Designing a minibinder against a Microbacteriaceae uridine kinase

Target, uridine kinase (possibly one domain of it): MARWAAARADVIGEFADEILHNYRGGRAVVGVDGVPGAGQAAFADELASALRERGETAYRATADADDDPTAAAVRADAIEPFRAGRPPFDDQGSAILVVDGTRLHSEQLLSAFAYTIWLALPESAETGPRDLSDEQARYERQRAPRVRATSNVDNTDPEHPRRTFADSC

Starting binder: QTIRERMDELRASITNPELREEFDEFREDVYRSEGEPYLDGELIERKFRSFLRYARFYREDQRRAQ

The site combined target helix residues E14, D17, E18, H21, V147 and R148 with the stretch from A149 to N152 and the loop from R163 to D167. The binder's third helix ran across it, with R53 by target D17 and E18, S50 hydrogen-bonded to target S151 and R163, and K47 bonded to the backbone of target V147 and A149. Binder F23 and F26, in the second helix, joined F51 around target F165, while binder Y38 and L43 lay against target R148.

All structures and effects of sequence changes described here were computed, and none was measured. Each round made replacements in the parent sequence, the best binder up to that point, and was compared with it.

Round 1. L43I+Y54R was predicted to weaken binding. In the third helix, L43 had rested on target R148 and Y54 on target R163, but the variant could not be placed reliably. An arginine facing R163 may have been repelled, although the two replacements could not be judged separately. The parent sequence was kept.

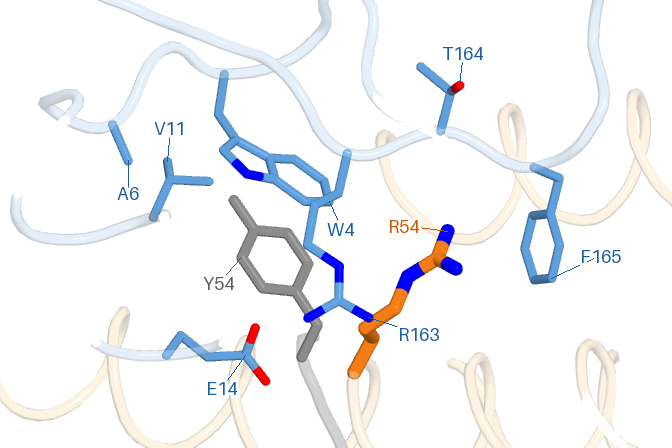
Y54R overlaid on the earlier design's pose near target E14, R163 and F165, with the old side chain gray, the new one orange and target residues blue. Each close-up shows one of several predicted models, with close polar atoms joined by dashes; the text counts only contacts that most of the models share.

Round 2. R53F was predicted to strengthen binding. The third-helix arginine had bonded to the backbone of target D17 and leaned on target E18, whereas phenylalanine lay across target D17, E18 and H21. Binder Y54 also reached target F165, while binder K47 lost its bond to target N152. Despite the acids here, a flat ring covering their carbon stems and the histidine apparently served better than a flexible positive side chain. R53F entered the parent sequence.

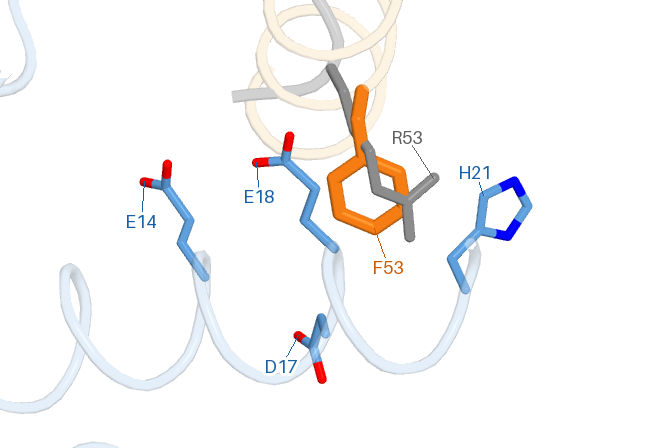
R53F beside target D17, E18 and H21.

Round 3. Predicted binding strengthened with F26L+D29S, both in the second helix. Leucine maintained the contact that F26 had made with target F165. D29 had formed a salt bridge with target R146 and touched A166, while serine hydrogen-bonded to target D167. Binder R32 gained a salt bridge to D167, and binder E25 settled against F165. Removing an acid may have eased the approach to D167, but neither replacement was tested alone. Both were carried forward.

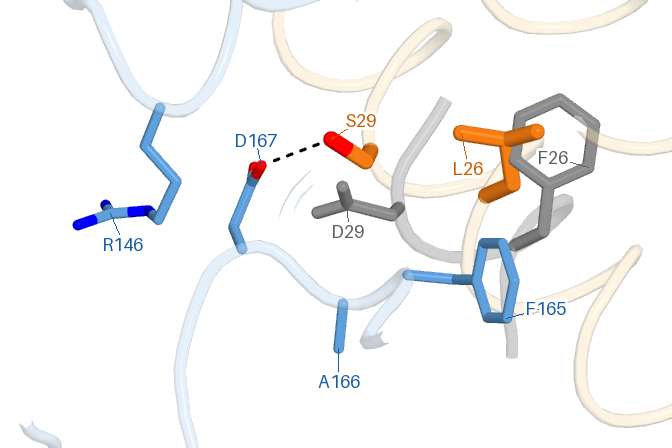
F26L+D29S with target R146, F165, A166 and D167.

Round 4. I44L+D61R, in the third helix, was also predicted to strengthen binding. Position 44 had no lasting target contact with either side chain. D61 had sat close to the like charge of target E14, and arginine instead lay against E14 and formed a salt bridge. Turning repulsion into attraction was the likelier explanation, though the pairing left this unproven. Binder R32 lost its bridge to target D167, and binder L39 took over from Y38 at target R148. Both replacements joined the parent sequence.

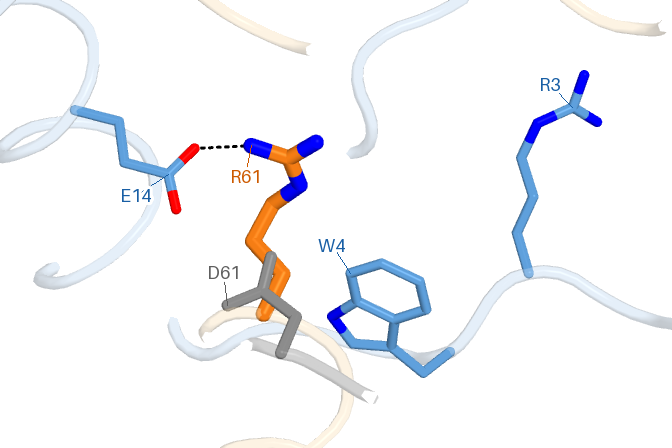
D61R near target R3, W4 and E14.

Round 5. S50V was predicted to weaken binding greatly. This third-helix serine had hydrogen-bonded to target E18, Y115, S151 and R163, and with valine no dependable pose emerged. Valine has no hydroxyl and is branched close to the backbone, so it probably left those polar groups unsatisfied and may have crowded them. Serine was retained.

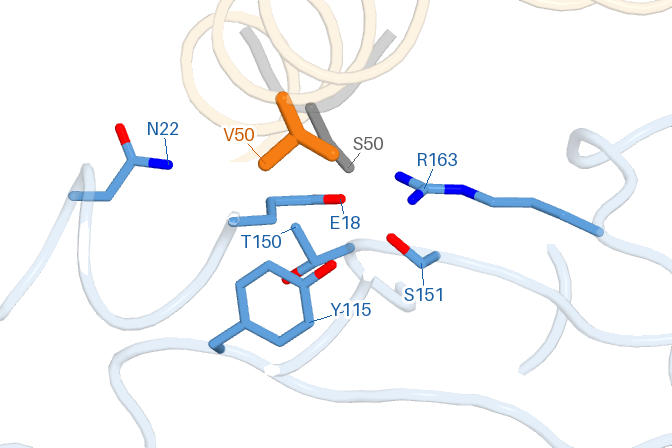
S50V among target E18, Y115, S151 and R163.

Round 6. With E25K+Y54A, predicted binding weakened sharply. Binder E25 had bridged to target R3 and rested on F165 and A166, while lysine held no consistent contact. At position 54, alanine still touched target F165 but no longer reached R163. A positive charge near R3 and the missing ring were both plausible causes. Neither replacement was kept.

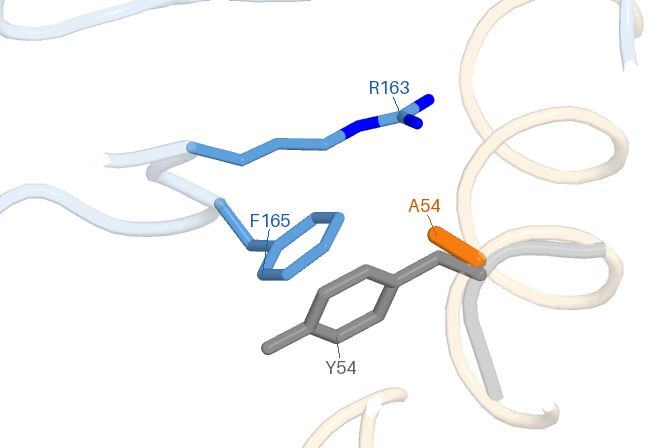
Y54A beside target R163 and F165.

Round 7. S50A+Y54E was predicted to weaken binding severely. The parent sequence had the S50 hydrogen bonds and the Y54 ring against target R163 and F165, but the variant had no trustworthy pose. Alanine is small enough to avoid crowding, which hinted that the hydroxyl itself mattered, although losing the tyrosine could also have been responsible. An acid offered to R163 did not rescue the pair, and it was dropped.

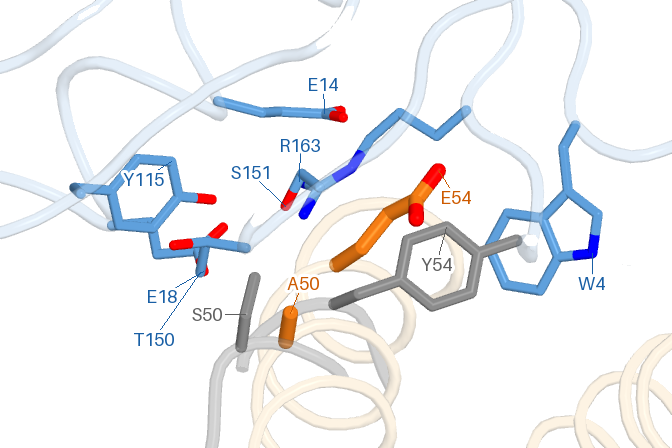
S50A+Y54E with target E18, Y115, S151 and R163.

Round 8. Q62L left predicted binding essentially unchanged. Near the end of the third helix, glutamine had made no regular target contact, and leucine only grazed target R3. It probably buried too little surface to matter. The parent sequence stayed as it was.

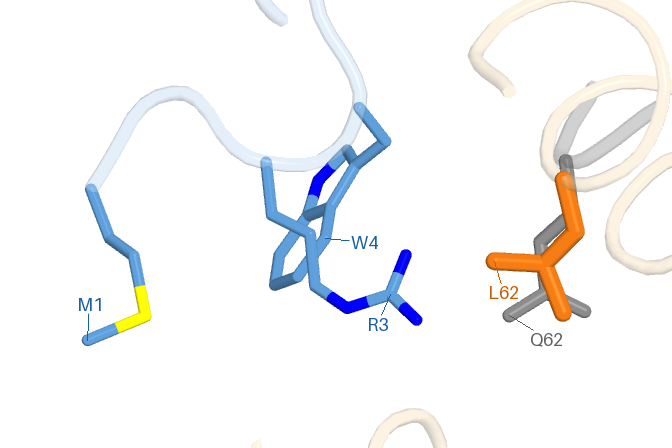
Q62L near target M1, R3 and W4.

Round 9. L26H was predicted to weaken binding substantially. Histidine still touched target F165, as leucine had, but binder E25, Y38 and R61 lost their packing against target A166, V147 and E14, respectively. Since phenylalanine had also been accommodated here, polarity seemed a likelier problem than ring shape: burying histidine's nitrogens against F165 would cost them their bonds to water. Leucine remained.

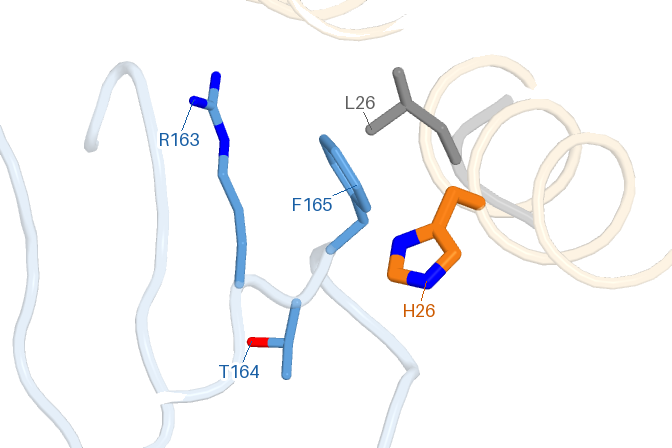
L26H near target R163, T164 and F165, with the old binder overlaid on the new pose.

Round 10. A large weakening of binding was predicted for E22I+F51H. Second-helix E22 had bridged to target R3 and touched F165, and isoleucine did neither. Histidine at third-helix position 51 stayed against target F165. As in round 9, a polar ring there may have been costly, but the lost E22 contacts could have contributed too. The pair was discarded.

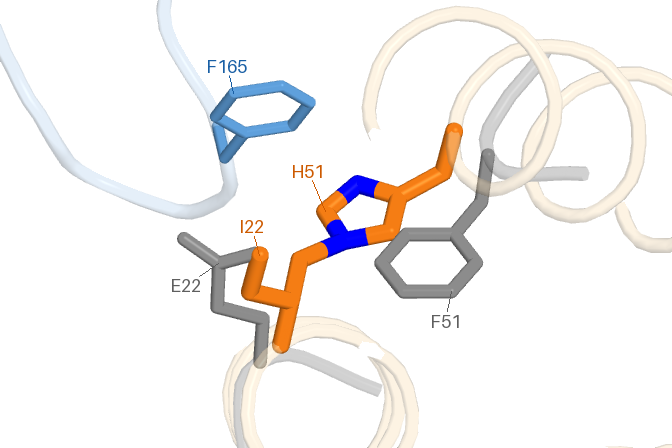
E22I+F51H beside target F165, with the old binder overlaid on the new pose.

Round 11. R49V+Y58D, in the third helix, was predicted to weaken binding. R49 had brushed target N22 and Y23, and valine brushed only N22. Y58 had lacked a stable target contact, whereas aspartate formed a salt bridge with target R3. Meanwhile binder R46 lost its hold on target F113 and A114. The new bridge may have been too exposed to offset other losses, and both replacements favor a helix less than the originals. Neither was adopted.

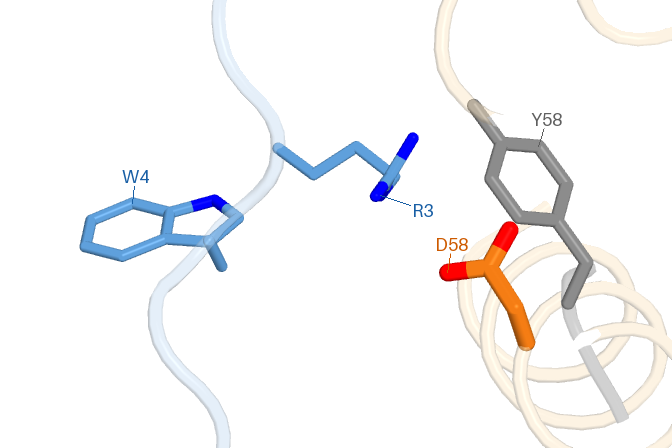
Y58D near target R3 and W4.

Round 12. For S50K+Y58N, predicted binding was far weaker. The variant had no reliable pose. Y58 had offered no lasting contact to lose, so suspicion fell mainly on position 50, where a long lysine could hardly reproduce serine's close bonds to target E18, Y115, S151 and R163. This agreed with the valine and alanine results, though it did not clear Y58N. The parent sequence stood.

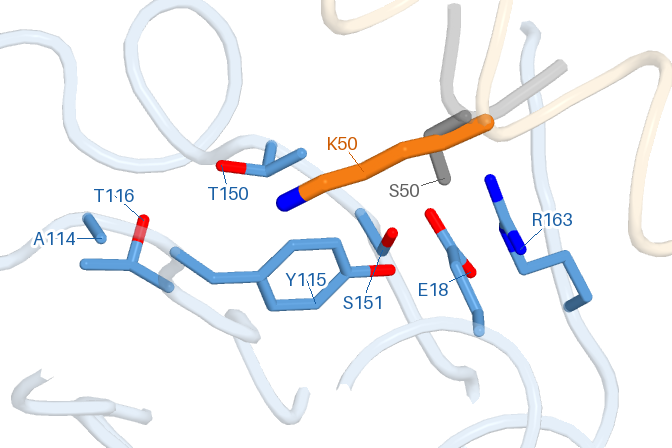
S50K overlaid on the earlier design's pose among target E18, Y115, S151 and R163.

Round 13. E22P+A65V was predicted to weaken binding. Proline kept the contact with target F165 but lost the salt bridge to target R3, and may have strained the second helix. At the tip of the third helix, A65 had touched target W4, and valine did not. Either change could have accounted for the result, and both were set aside.

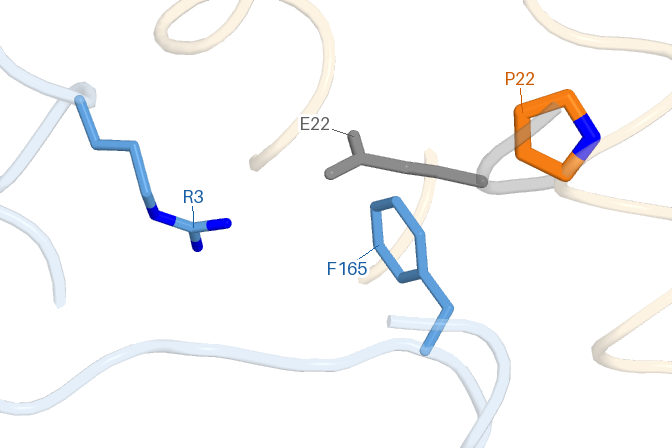
E22P with target R3 and F165.

Round 14. Predicted binding also weakened with E22W+R64Y. Tryptophan touched target F165 without bridging to R3. Late in the third helix, R64 had formed salt bridges with target D10 and E14, while tyrosine made no persistent contact. Added aromatic bulk apparently did not repay the lost charge pairs. Every replacement of E22 had given up the R3 bridge, but each had come with another change. The parent sequence was kept.

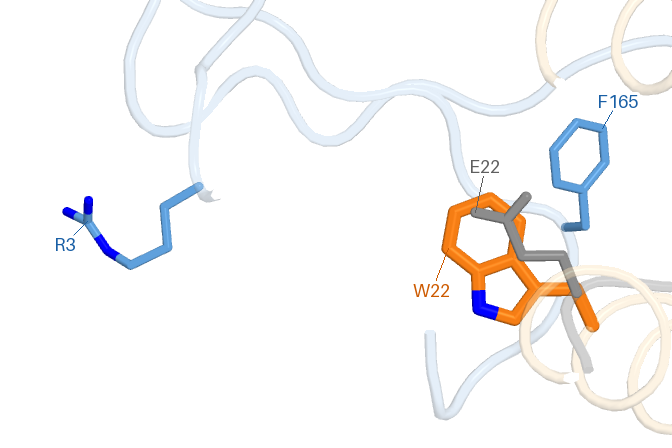
E22W with target R3 and F165.

Round 15. G35R was predicted to strengthen binding. Neither glycine nor arginine at this loop position had a steady contact with the target. Elsewhere, binder Y38 regained target R148, binder F57 met target E14 and binder R61 reached target A6, while binder L39 left target V147 and R148. Replacing a flexible glycine may have reshaped the loop, but the contacts gave no direct explanation. G35R was carried forward.

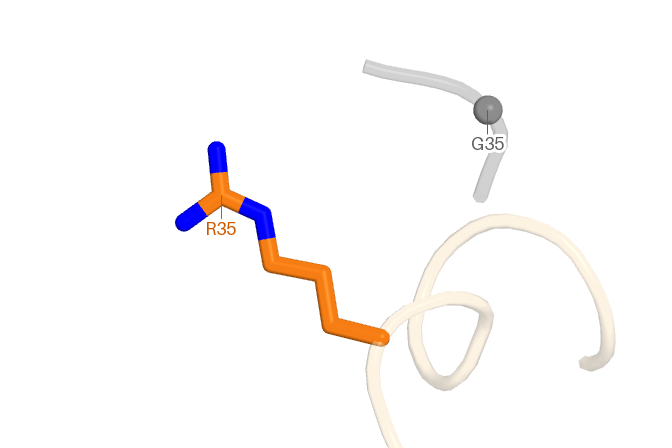
G35R, with the old binder overlaid on the new pose and no target residue close enough to be drawn.

Round 16. Q62L, now in the parent sequence containing R35, was predicted to weaken binding greatly. Neither side chain held a target contact. Binder E25 lost target F165 and A166, and binder R61 lost target A6, despite new packing elsewhere. These shifts did not readily explain the size of the drop. A replacement that had been neutral in round 8 thus fared differently in a slightly different sequence, and glutamine stayed.

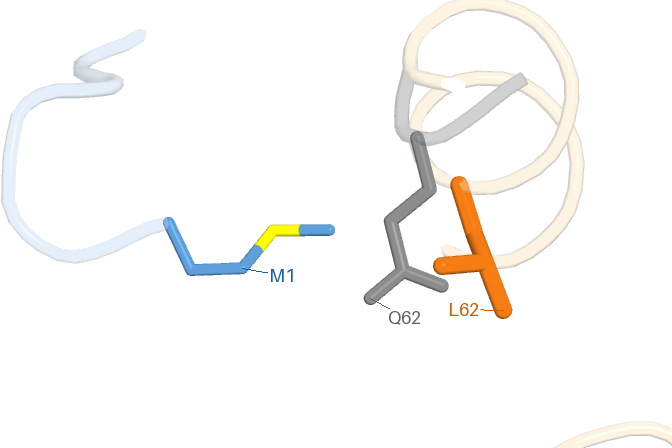
Q62L near target M1.

Round 17. S33A+F57V was predicted to weaken binding by a wide margin. Second-helix S33 had only skimmed target V147, and alanine lost that touch. Third-helix F57 had covered target E14 and D17, whereas valine reached only E14. Binder E25 and Y54 also came away from target F165. Reduced coverage of the target helix was a plausible cause, though F57V was not isolated. Both were rejected.

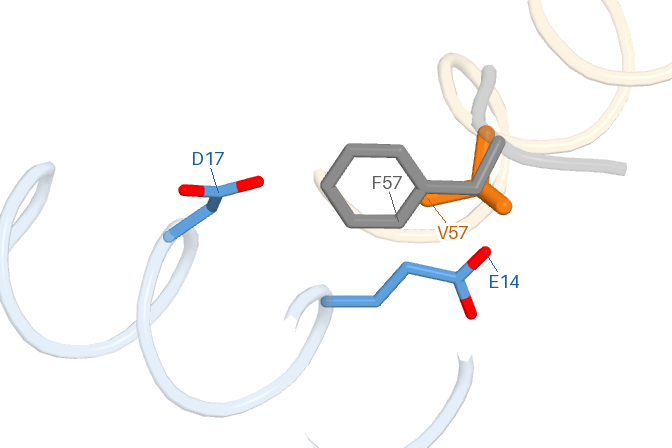
F57V beside target E14 and D17.

Round 18. Weaker binding was predicted for S13T+D40E. Neither position, one in the first helix and one in a loop, contacted the target steadily before or after. The pose nevertheless shifted, with binder E25 leaving target F165 and A166 and binder Y38 leaving target V147. The contacts did not show why such conservative replacements moved it. The parent sequence was retained.

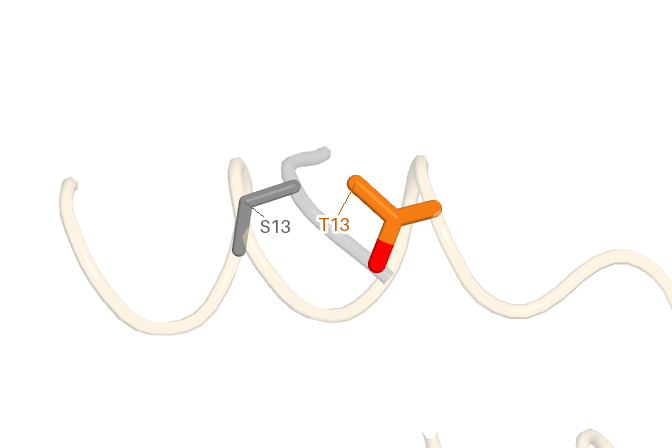
S13T, with the old binder overlaid on the new pose and no target residue close enough to be drawn.

The best design came from round 15 and carried F26L+D29S+G35R+I44L+R53F+D61R. It was predicted to bind far more strongly than the starting binder, with a confidently modelled interface.

Final binder: QTIRERMDELRASITNPELREEFDELRESVYRSEREPYLDGELLERKFRSFLFYARFYRERQRRAQ

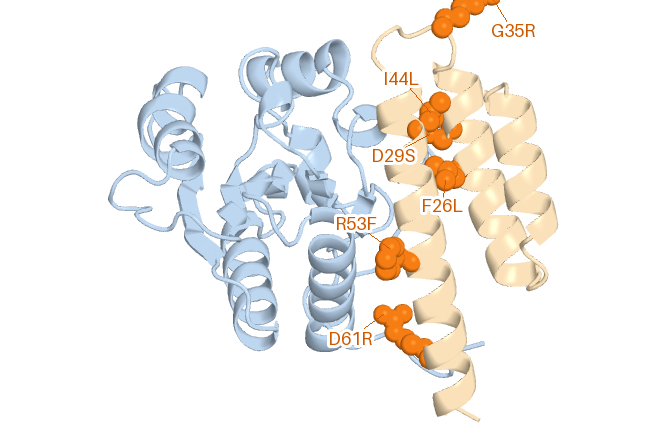
The whole final complex, with the target pale blue, the binder pale orange and side chains that differ from the start as orange spheres.

Overall, the predictions favored a small polar anchor flanked by nonpolar contacts. The anchor was binder S50, bonded to target E18, Y115, S151 and R163, and every variant without it lost a reliable pose. Target F165 was best served by nonpolar side chains at binder L26 and F51, with Y54 spanning it and target R163. The target helix from E14 to H21 favored aromatic cover from binder F53 and, less certainly, F57.

Around these, the favored design placed a positive charge at binder position 61 facing target E14, S29 and R32 by target D167, and E22 and E25 alongside target F165. Binder Y38, L43 and K47 held the stretch from target V147 to A149, and R35 helped without a direct contact. The predictions argued against replacing S50 or burying histidine against F165. On evidence from paired replacements, they also disfavored an acid facing E14, shrinking or charging Y54, and giving up E22, E25 or R64. Even positions away from the interface could not be assumed free to change.